Designing a nanobody against a CDGSH iron sulfur domain protein

The target is a putative CDGSH iron sulfur domain-containing protein from Deuterostomia, possibly just one domain of it.

Target sequence: MKICGSGKVNHKIDKHEAKVVTKIDIEDLGDVTAFCRCWQSAKFPLCDGTHNKHNKDCGDNVGPLLMNRRTDTS

The binder is a 119-residue nanobody with this starting sequence: QVQLQESGGGLVQAGGSLRLSCAASGTSSRVLSDGWYRQAPGKQREWVAGIALHGLRLYADFVKGRFTISRDNAKNTVFLQMNSLKPEDTAVYYCNREAYEKGEYENPWGKGTQVTVSS

Structure prediction before any mutation:
């Protein structure tokens, strides 16, 4: 099933909700966390590598959002 | 800093099998995913399969259950088991890592291993 060019960004995440809003408390994150930007991760909102398949299927260049907490001062 | 080295390629008849290996060396403090790509002569490199840090495995549609990606974390090695090979699978196969080291994103490539499938 091809979803490319459908006009929608979110094809599968929580489609029963009127608007998908995801809350993350920054205190719950480790030193590095990767977040999904392809809207297809099975671990949404976390990246699970699905963007690589999305890019292959759709000719795209999506990657995760990386959140980096620096735990030392250098 | 991370070096990737593929092995296991070769010549095989259609319908045959090969197992590719990708050994990682050097330091990599946070791996996001490992993957296999391939490039046939005159074509662009294309994604074949990927495995995330937490074990989720993904495949391009053309694989259709013929390949299996796996990882041995103790040996820092990623594998691609290729079964039911077809002539169109002929390509140089590269492994690729998405990693985060010393606060920086790194996306290194291996040197590649040739797979040739004869009809």
């Amino acid at each position: 099933m091809k979803i490319c060019g459908s006009g929608k960004v979110n094809h599968k995440i929580d489609k029963h909700e009127a608007k998908v809003v995801t809350k993350i408390d920054i205190e719950d994150l480790g030193d590095v966390t990767a977040f999904c930007r392809c809207w297809q991760s099975a671990k949404f909102p976390l990246c699970d590598g699905t963007h690589n398949k999305h890019n292959k299927d759709c000719g795209d260049n999506v990657g995760p959002l990386l959140m980096n907490r620096r735990t030392d001062t250098s | 800093q991370v070096q990737l080295q593929e092995s296991g390629g070769g010549l095989v008849q259609a319908g045959g099998s090969l197992r590719l290996s990708c050994a990682a060396s050097g330091t990599s403090s946070r791996v996001l995913s490992d993957g296999w790509y391939r490039q046939a002569p005159g074509k662009q490199r294309e994604w074949v399969a990927g495995i995330a840090l937490h074990g989720l495995r993904l495949y391009a549609d053309f694989v259709k259950g013929r390949f299996t990606i796996s990882r041995d974390n103790a040996k820092n090695t990623v594998f691609l088991q290729m079964n039911s090979l077809k002539p169109e699978d002929t390509a140089v196969y590269y492994c690729n890592r998405e990693a985060y080291e010393k606060g920086e994103y790194e996306n290194p490539w291996g040197k590649g291993t040739q797979v040739t499938v004869s009809s």

The site on the target includes a hydrophobic strand surface (V32, A34, L66), a loop (A42, K43, C47, D48, G49) and a polar helix (T50 to D57). Numbering is sequential along each chain and follows no antibody scheme. All structures and binding outcomes here are computed predictions, not measurements.

At the start, the binder's framework residues E46, W47, A60, D61 and F62 meet the helix, CDR2 lies along the loop and helix, and CDR1 and CDR3 reach the strands. Each variant is compared with the parent, meaning the best design so far.

Variant 1 makes L32Q in CDR1 and G103P in CDR3. The leucine only grazes target A34, and the glycine target N68. Would it be predicted to bind better or worse than the parent?

Result: Worse, so the parent stays. The variant cannot be placed reliably on the target. Glutamine may suit the nonpolar surface poorly, or proline may restrict the loop.

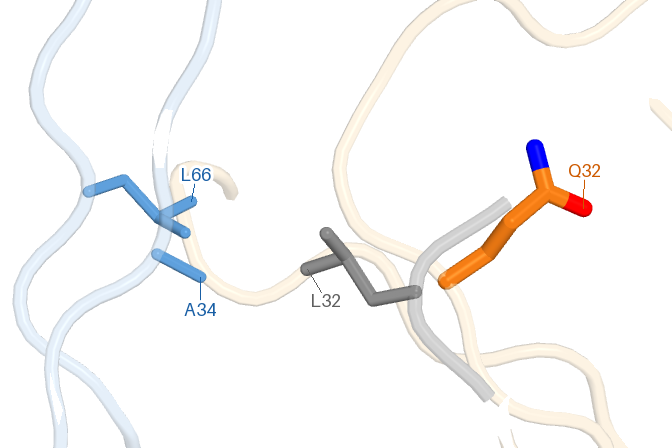
L32Q is overlaid on the parent's pose near target A34 and L66, with the old side chain gray, the new one orange and target residues blue. In every panel, a dashed line is a polar contact in that particular model; a bond that most other predictions lack is treated as absent in the text.

Variant 2 makes L58D and Y59F in CDR2. The leucine rests against target T50, and the tyrosine's backbone hydrogen-bonds to target K53. Briefly, what is the predicted effect on binding?

Result: The pair impairs it and is dropped. No dependable pose emerges. Phenylalanine keeps the same backbone, so the short, charged aspartate is the likelier cause, though neither substitution is tested alone.

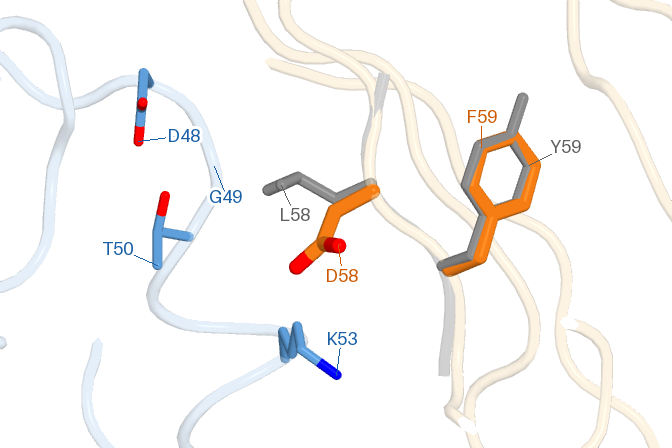
L58D and Y59F are overlaid on the parent's pose near target D48, T50 and K53.

Variant 3 makes L56N in CDR2, with E98N and Y100N in CDR3. L56 brushes target D48 and T50, E98 hydrogen-bonds to target H51 and N52, and Y100 lies against target V32 and L66. Do you expect a better or a worse binder?

Result: A worse binder is predicted, with uncertain placement, and the parent stays. Asparagine lacks both glutamate's charge and tyrosine's broad ring, and either loss could matter.

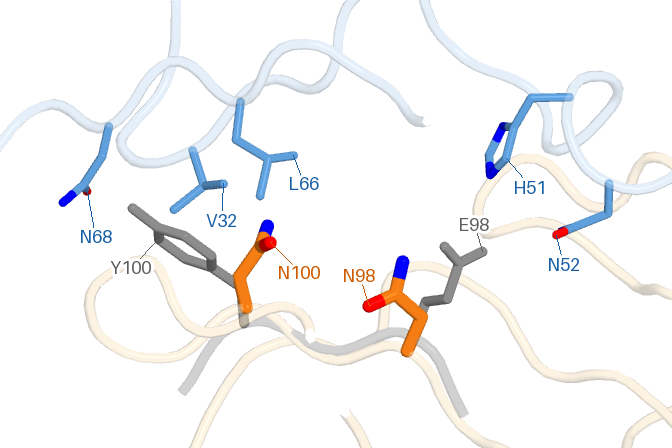
E98N and Y100N are overlaid on the parent's pose near target V32, H51, N52 and L66.

Variant 4 makes H54D and L56R in CDR2. The histidine packs against target K43, while the leucine skims target D48 and T50. Is it predicted to bind more strongly?

Result: Yes, and it becomes the parent. R56 forms a salt bridge with target D48, hydrogen-bonds to T50 and packs against A42, although it nears the like-charged K12. Binder D54 hardly meets target K43. Arginine's pairing with the acidic loop residue may help, but the two substitutions share the credit.

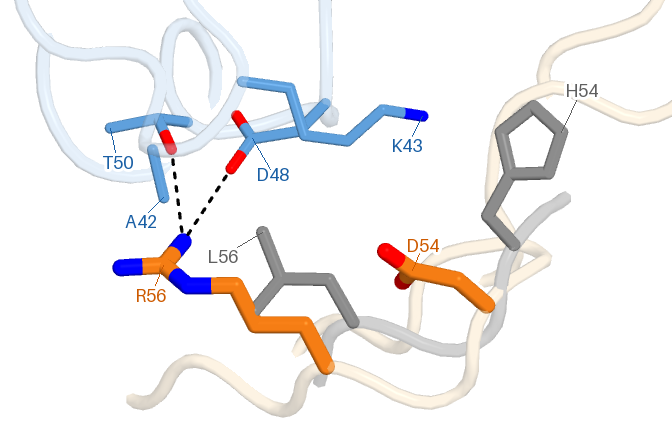
H54D and L56R are shown with target A42, K43, D48 and T50.

Variant 5 makes E98S and Y100I. The glutamate bonds to target H51 and N52, and the tyrosine covers target V32, A34 and L66. Would modelled binding be better or worse than the parent's?

Result: Far worse, with no trustworthy pose, so neither is kept. Serine may be too short to reach the helix, and isoleucine may cover the strands less well than a ring.

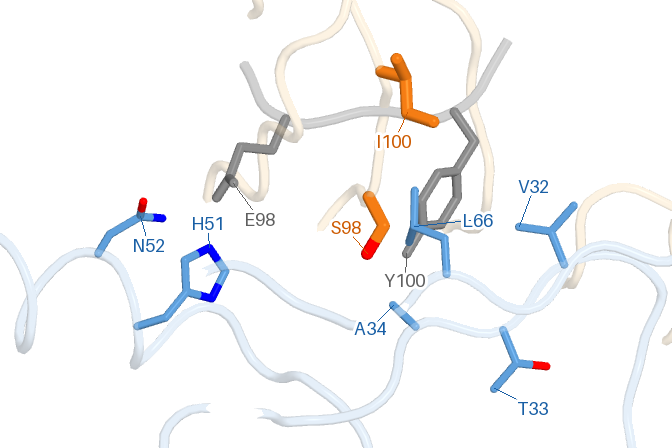
E98S and Y100I are shown with target V32, A34, H51, N52 and L66.

Variant 6 makes R56L and L58A. The arginine engages target A42, D48 and T50, and the leucine also rests on T50. In brief, what happens to predicted binding?

Result: It falls sharply, and the parent stays. The pose is uncertain. Removing the salt bridge while shortening a nearby side chain may leave CDR2 with too little hold.

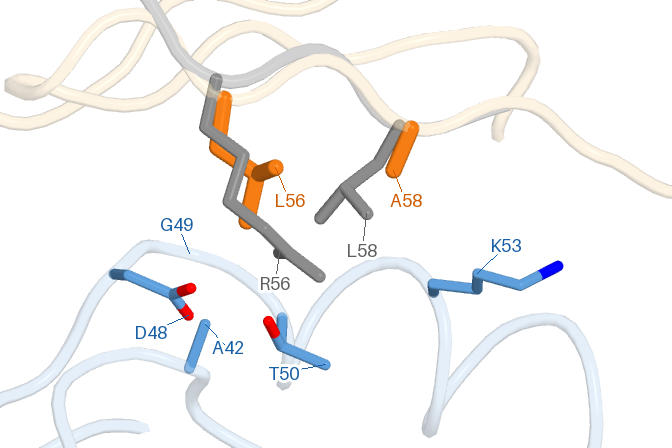
R56L and L58A are overlaid on the parent's pose near target A42, D48 and T50.

Variant 7 makes L58Q alone, replacing the leucine that lies against target T50. Would you judge this a better or a worse binder?

Result: A better binder is predicted, and it becomes the parent. Q58 still packs against target T50 and adds a hydrogen bond to it. Threonine has both a methyl and a hydroxyl group, so a partner that can pack and bond probably suits it. The gain comes even though binder R30 loses its hydrogen bond to the backbone of target V32.

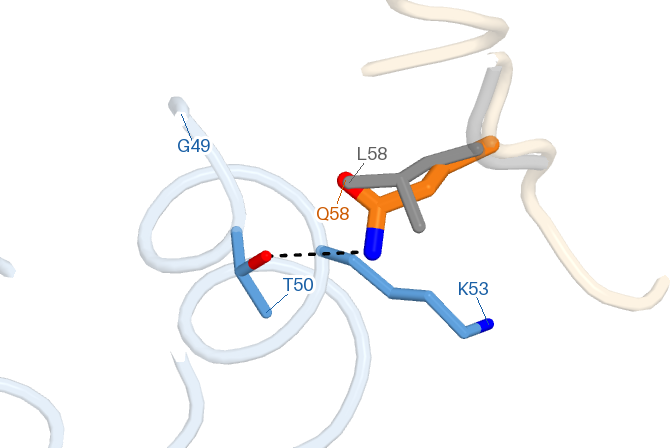
L58Q is shown with target G49, T50 and K53.

Variant 8 makes A52Y, R56G and E98D. The CDR2 alanine grazes target D48, the arginine bonds to target D48 and T50, and the glutamate to target H51 and N52. Is stronger binding predicted?

Result: No, it appears much weaker and is discarded. Without a reliable pose, the cause is open: tyrosine may crowd the loop, glycine gives up all side-chain contact, and aspartate may fall short of the helix.

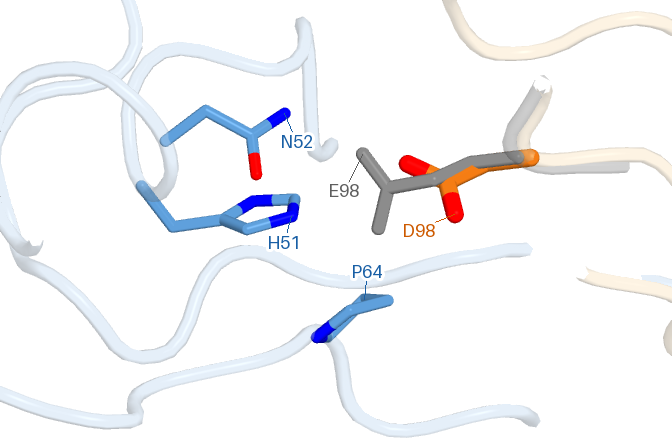
E98D is overlaid on the parent's pose near target H51, N52 and P64.

Variant 9 makes Y100F and Y105E in CDR3. Both tyrosines lie against target L66, and Y100 also covers target V32 and A34. Would it be expected to bind better or worse?

Result: Far worse, with no settled pose, and the parent stays. Placing a charge beside hydrophobic L66 is a plausible cause, though losing the hydroxyl of binder Y100 may contribute.

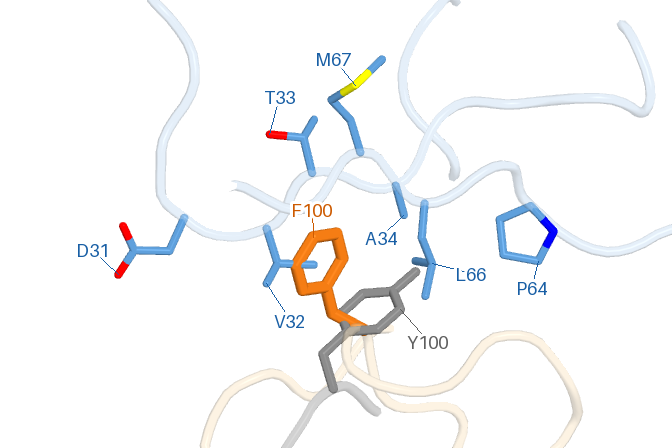
Y100F is overlaid on the parent's pose near target V32, A34 and L66.

Variant 10 makes E101G and Y105W in CDR3. The glutamate has no lasting target contact, and the tyrosine leans on target L66. Briefly, how does computed binding respond?

Result: It improves, and both substitutions carry forward. W105 spans target P64 and L66, G101 brushes target V32, and binder R30 regains its bond to the V32 backbone. The larger ring probably covers the hydrophobic patch better, and glycine may help the loop settle.

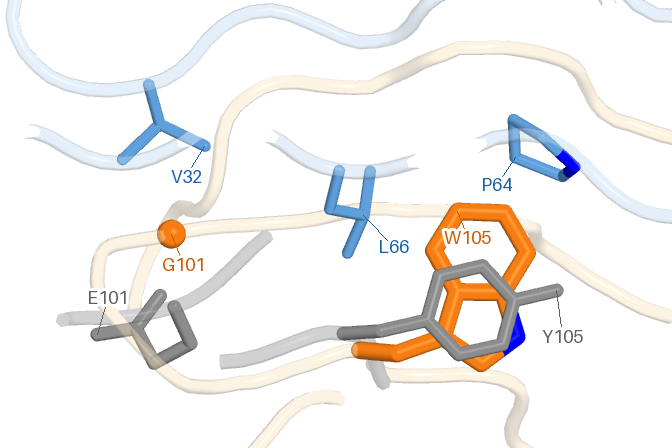
E101G and Y105W are shown with target V32, P64 and L66.

Variant 11 makes L32F and E98I. The leucine now sits against target C47 and D48, and the glutamate bonds to target H51 and N52. Do you anticipate a better or a worse binder?

Result: A far worse binder is predicted, with no credible pose, so neither is kept. Isoleucine's side chain cannot form hydrogen bonds, and phenylalanine may be too bulky beside the loop.

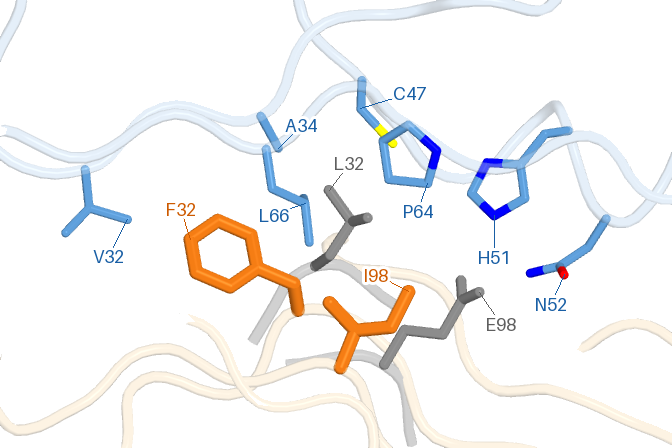
L32F and E98I are shown with target A34, C47, H51, N52 and P64.

Variant 12 makes K102Y in CDR3, where the lysine only skims target V32. Is it predicted to bind more strongly?

Result: No, it appears comparable, and the parent stays. Y102 lightly touches target D31, V32 and N68, perhaps too loosely to add anything.

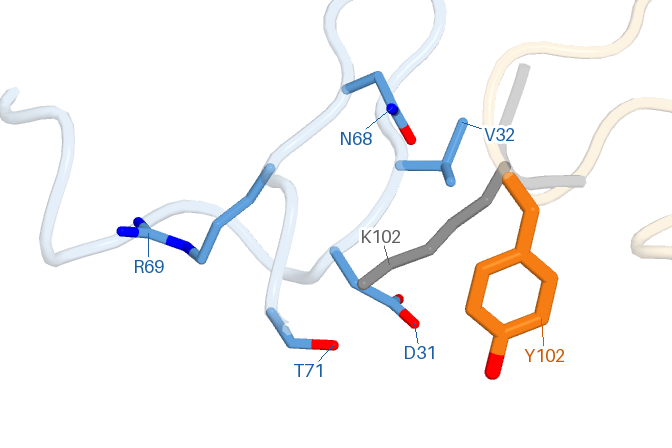
K102Y is shown with target D31, V32 and N68.

Variant 13 makes Y59Q, at the CDR2 residue whose backbone bonds to target K53. Would predicted binding be better or worse?

Result: Neither; it is about the same, and the substitution is not kept. Q59 makes the same backbone bond, which suggests that the side chain matters little here.

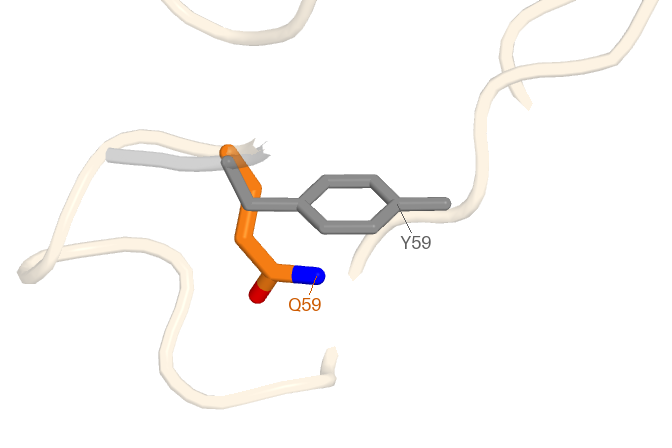
Y59Q is shown with no target residue close enough to draw.

Variant 14 makes R30I in CDR1 and K102H in CDR3. The arginine bonds to the backbone of target V32, a residue the lysine grazes. In short, what is the modelled effect on binding?

Result: The pair impairs it and is dropped. Neither new residue holds a steady contact, and target A34 now packs against binder L32 in place of Y100. Losing arginine's hydrogen bond may contribute, but variant 7 improves without that bond, so its long, charged side chain may matter in other ways.

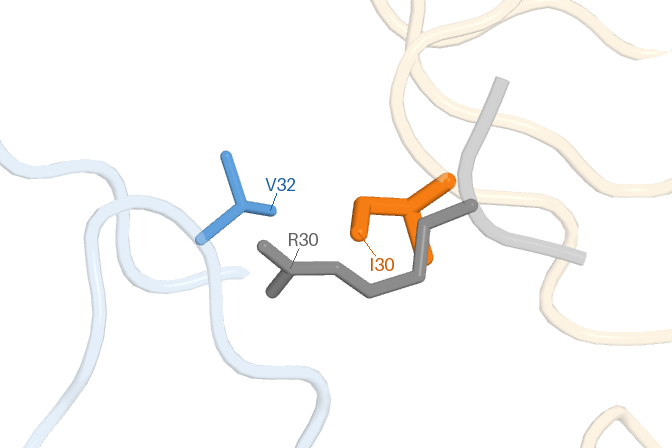
R30I is shown with target V32.

Variant 15 makes S33T in CDR1, together with E98H. The serine brushes target G49 and N52, and the glutamate bonds to target H51 and N52. What is your assessment: a better or a worse binder?

Result: A far worse binder is predicted, and the parent stays. Its placement is unresolved. Histidine can form hydrogen bonds but lacks glutamate's shape and negative charge, while threonine's extra methyl might crowd the same area.

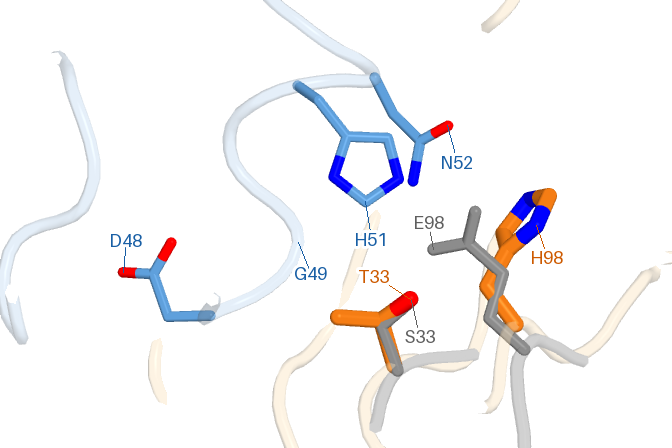
S33T and E98H are overlaid on the parent's pose near target G49, H51 and N52.

Variant 16 makes R56E and Q58N. The arginine meets target A42 and pairs with D48, while the glutamine packs and bonds at target T50. Is stronger binding expected?

Result: No, it appears much weaker and is discarded. E56 scarcely reaches target D48, N58 scarcely reaches target T50, and binder R30 loses its hydrogen bond. Repulsion between the two acids and asparagine's shorter reach are both plausible causes.

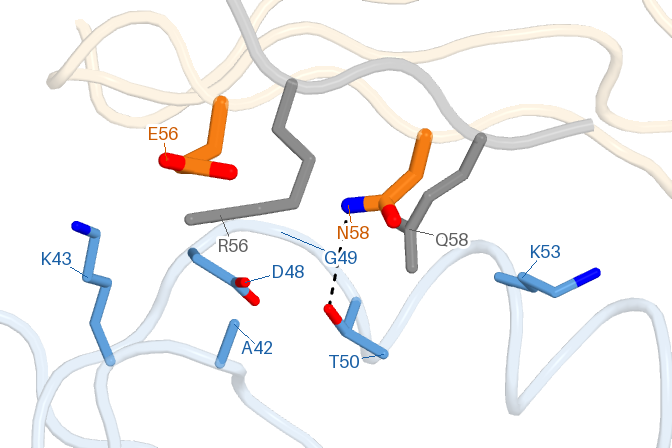
R56E and Q58N are shown with target A42, D48 and T50.

Variant 17 makes E98Q alone, changing the acid that bonds to target H51 and N52 into an amide. Would it be predicted to bind better or worse than the parent?

Result: Far worse, with no reliable pose, so glutamate stays. Glutamine is almost the same size, which suggests that the site depends on the carboxylate, through its charge or its hydrogen-bond-accepting oxygens.

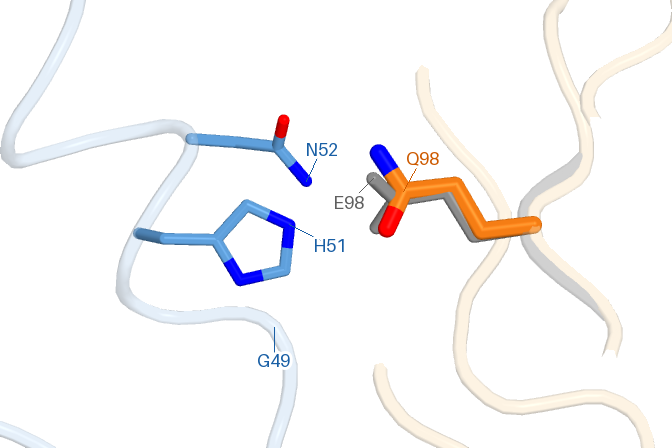
E98Q is overlaid on the parent's pose near target G49, H51 and N52.

Variant 18 makes E98Y alone, replacing the same partner of target H51 and N52. Briefly, what does this do to predicted binding?

Result: It impairs it severely, and the parent stays. No convincing pose is found. A bulky, neutral ring probably cannot reproduce the carboxylate's bonds, despite its hydroxyl.

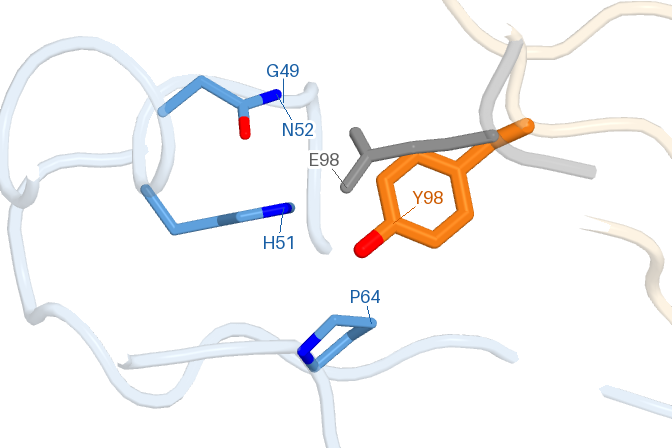
E98Y is overlaid on the parent's pose near target H51, N52 and P64.

Variant 19 makes R56L in CDR2, with K102Y and E104Y in CDR3. The arginine meets target A42 and pairs with D48, the lysine skims target V32, and the glutamate has no consistent contact. Is it predicted to bind more strongly?

Result: Yes, and all three are kept. Y102 packs against target D31 and N68, Y104 grazes target L66, and L56 only brushes target A42, D48 and T50. Binder R30 trades its hydrogen bond with target V32 for packing. Added aromatic contact may outweigh the lost salt bridge. Since K102Y alone makes little difference, the gain cannot be assigned to one substitution.

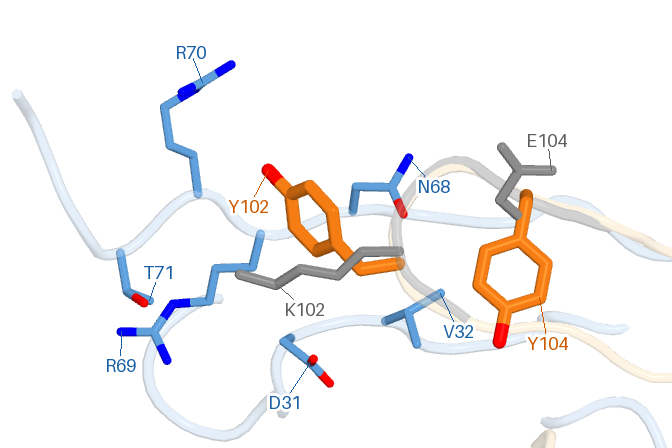
K102Y and E104Y are shown with target D31, V32 and N68.

Variant 19 is the best design overall and is predicted to bind far better than the start, with a confidently modelled interface. It carries H54D, L58Q, E101G, K102Y, E104Y and Y105W, and position 56 is back to leucine.

Final sequence: QVQLQESGGGLVQAGGSLRLSCAASGTSSRVLSDGWYRQAPGKQREWVAGIALDGLRQYADFVKGRFTISRDNAKNTVFLQMNSLKPEDTAVYYCNREAYGYGYWENPWGKGTQVTVSS

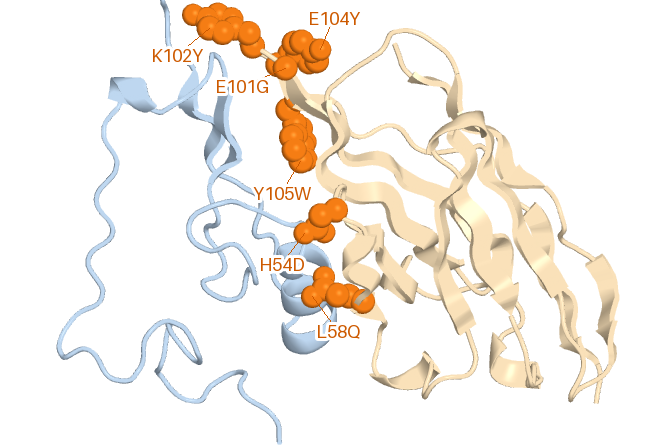
The final complex shows the target in pale blue, the binder in pale orange and the side chains that differ from the start as orange spheres.

Against this target, the predictions most clearly favor glutamate at binder position 98, bonded to target H51 and N52. Every variant that replaces it fares worse, even with glutamine as the only change. They also favor glutamine at 58, long enough to pack and bond at target T50. Binder E46, W47, A60, D61 and F62 stay on the helix, with salt bridges to target K53 and K56, but are never varied. Position 59 acts through its backbone and tolerates glutamine.

Around the strands, the predictions favor an aromatic CDR3: Y100 over target V32, A34 and L66, W105 over target P64 and L66 and, in combination with other substitutions, Y102 against target D31 and N68. Binder R30, which ends up paired with target D31, and binder L32, against target C47 and P64, appear worth keeping. Position 56 can be arginine or leucine, depending on the rest of the design.

Besides replacing E98, the predictions argue against acids at binder positions 56, 58 and 105, short side chains at 58, and removing the ring at 100. Those further cautions are less certain, because each comes from variants with several substitutions.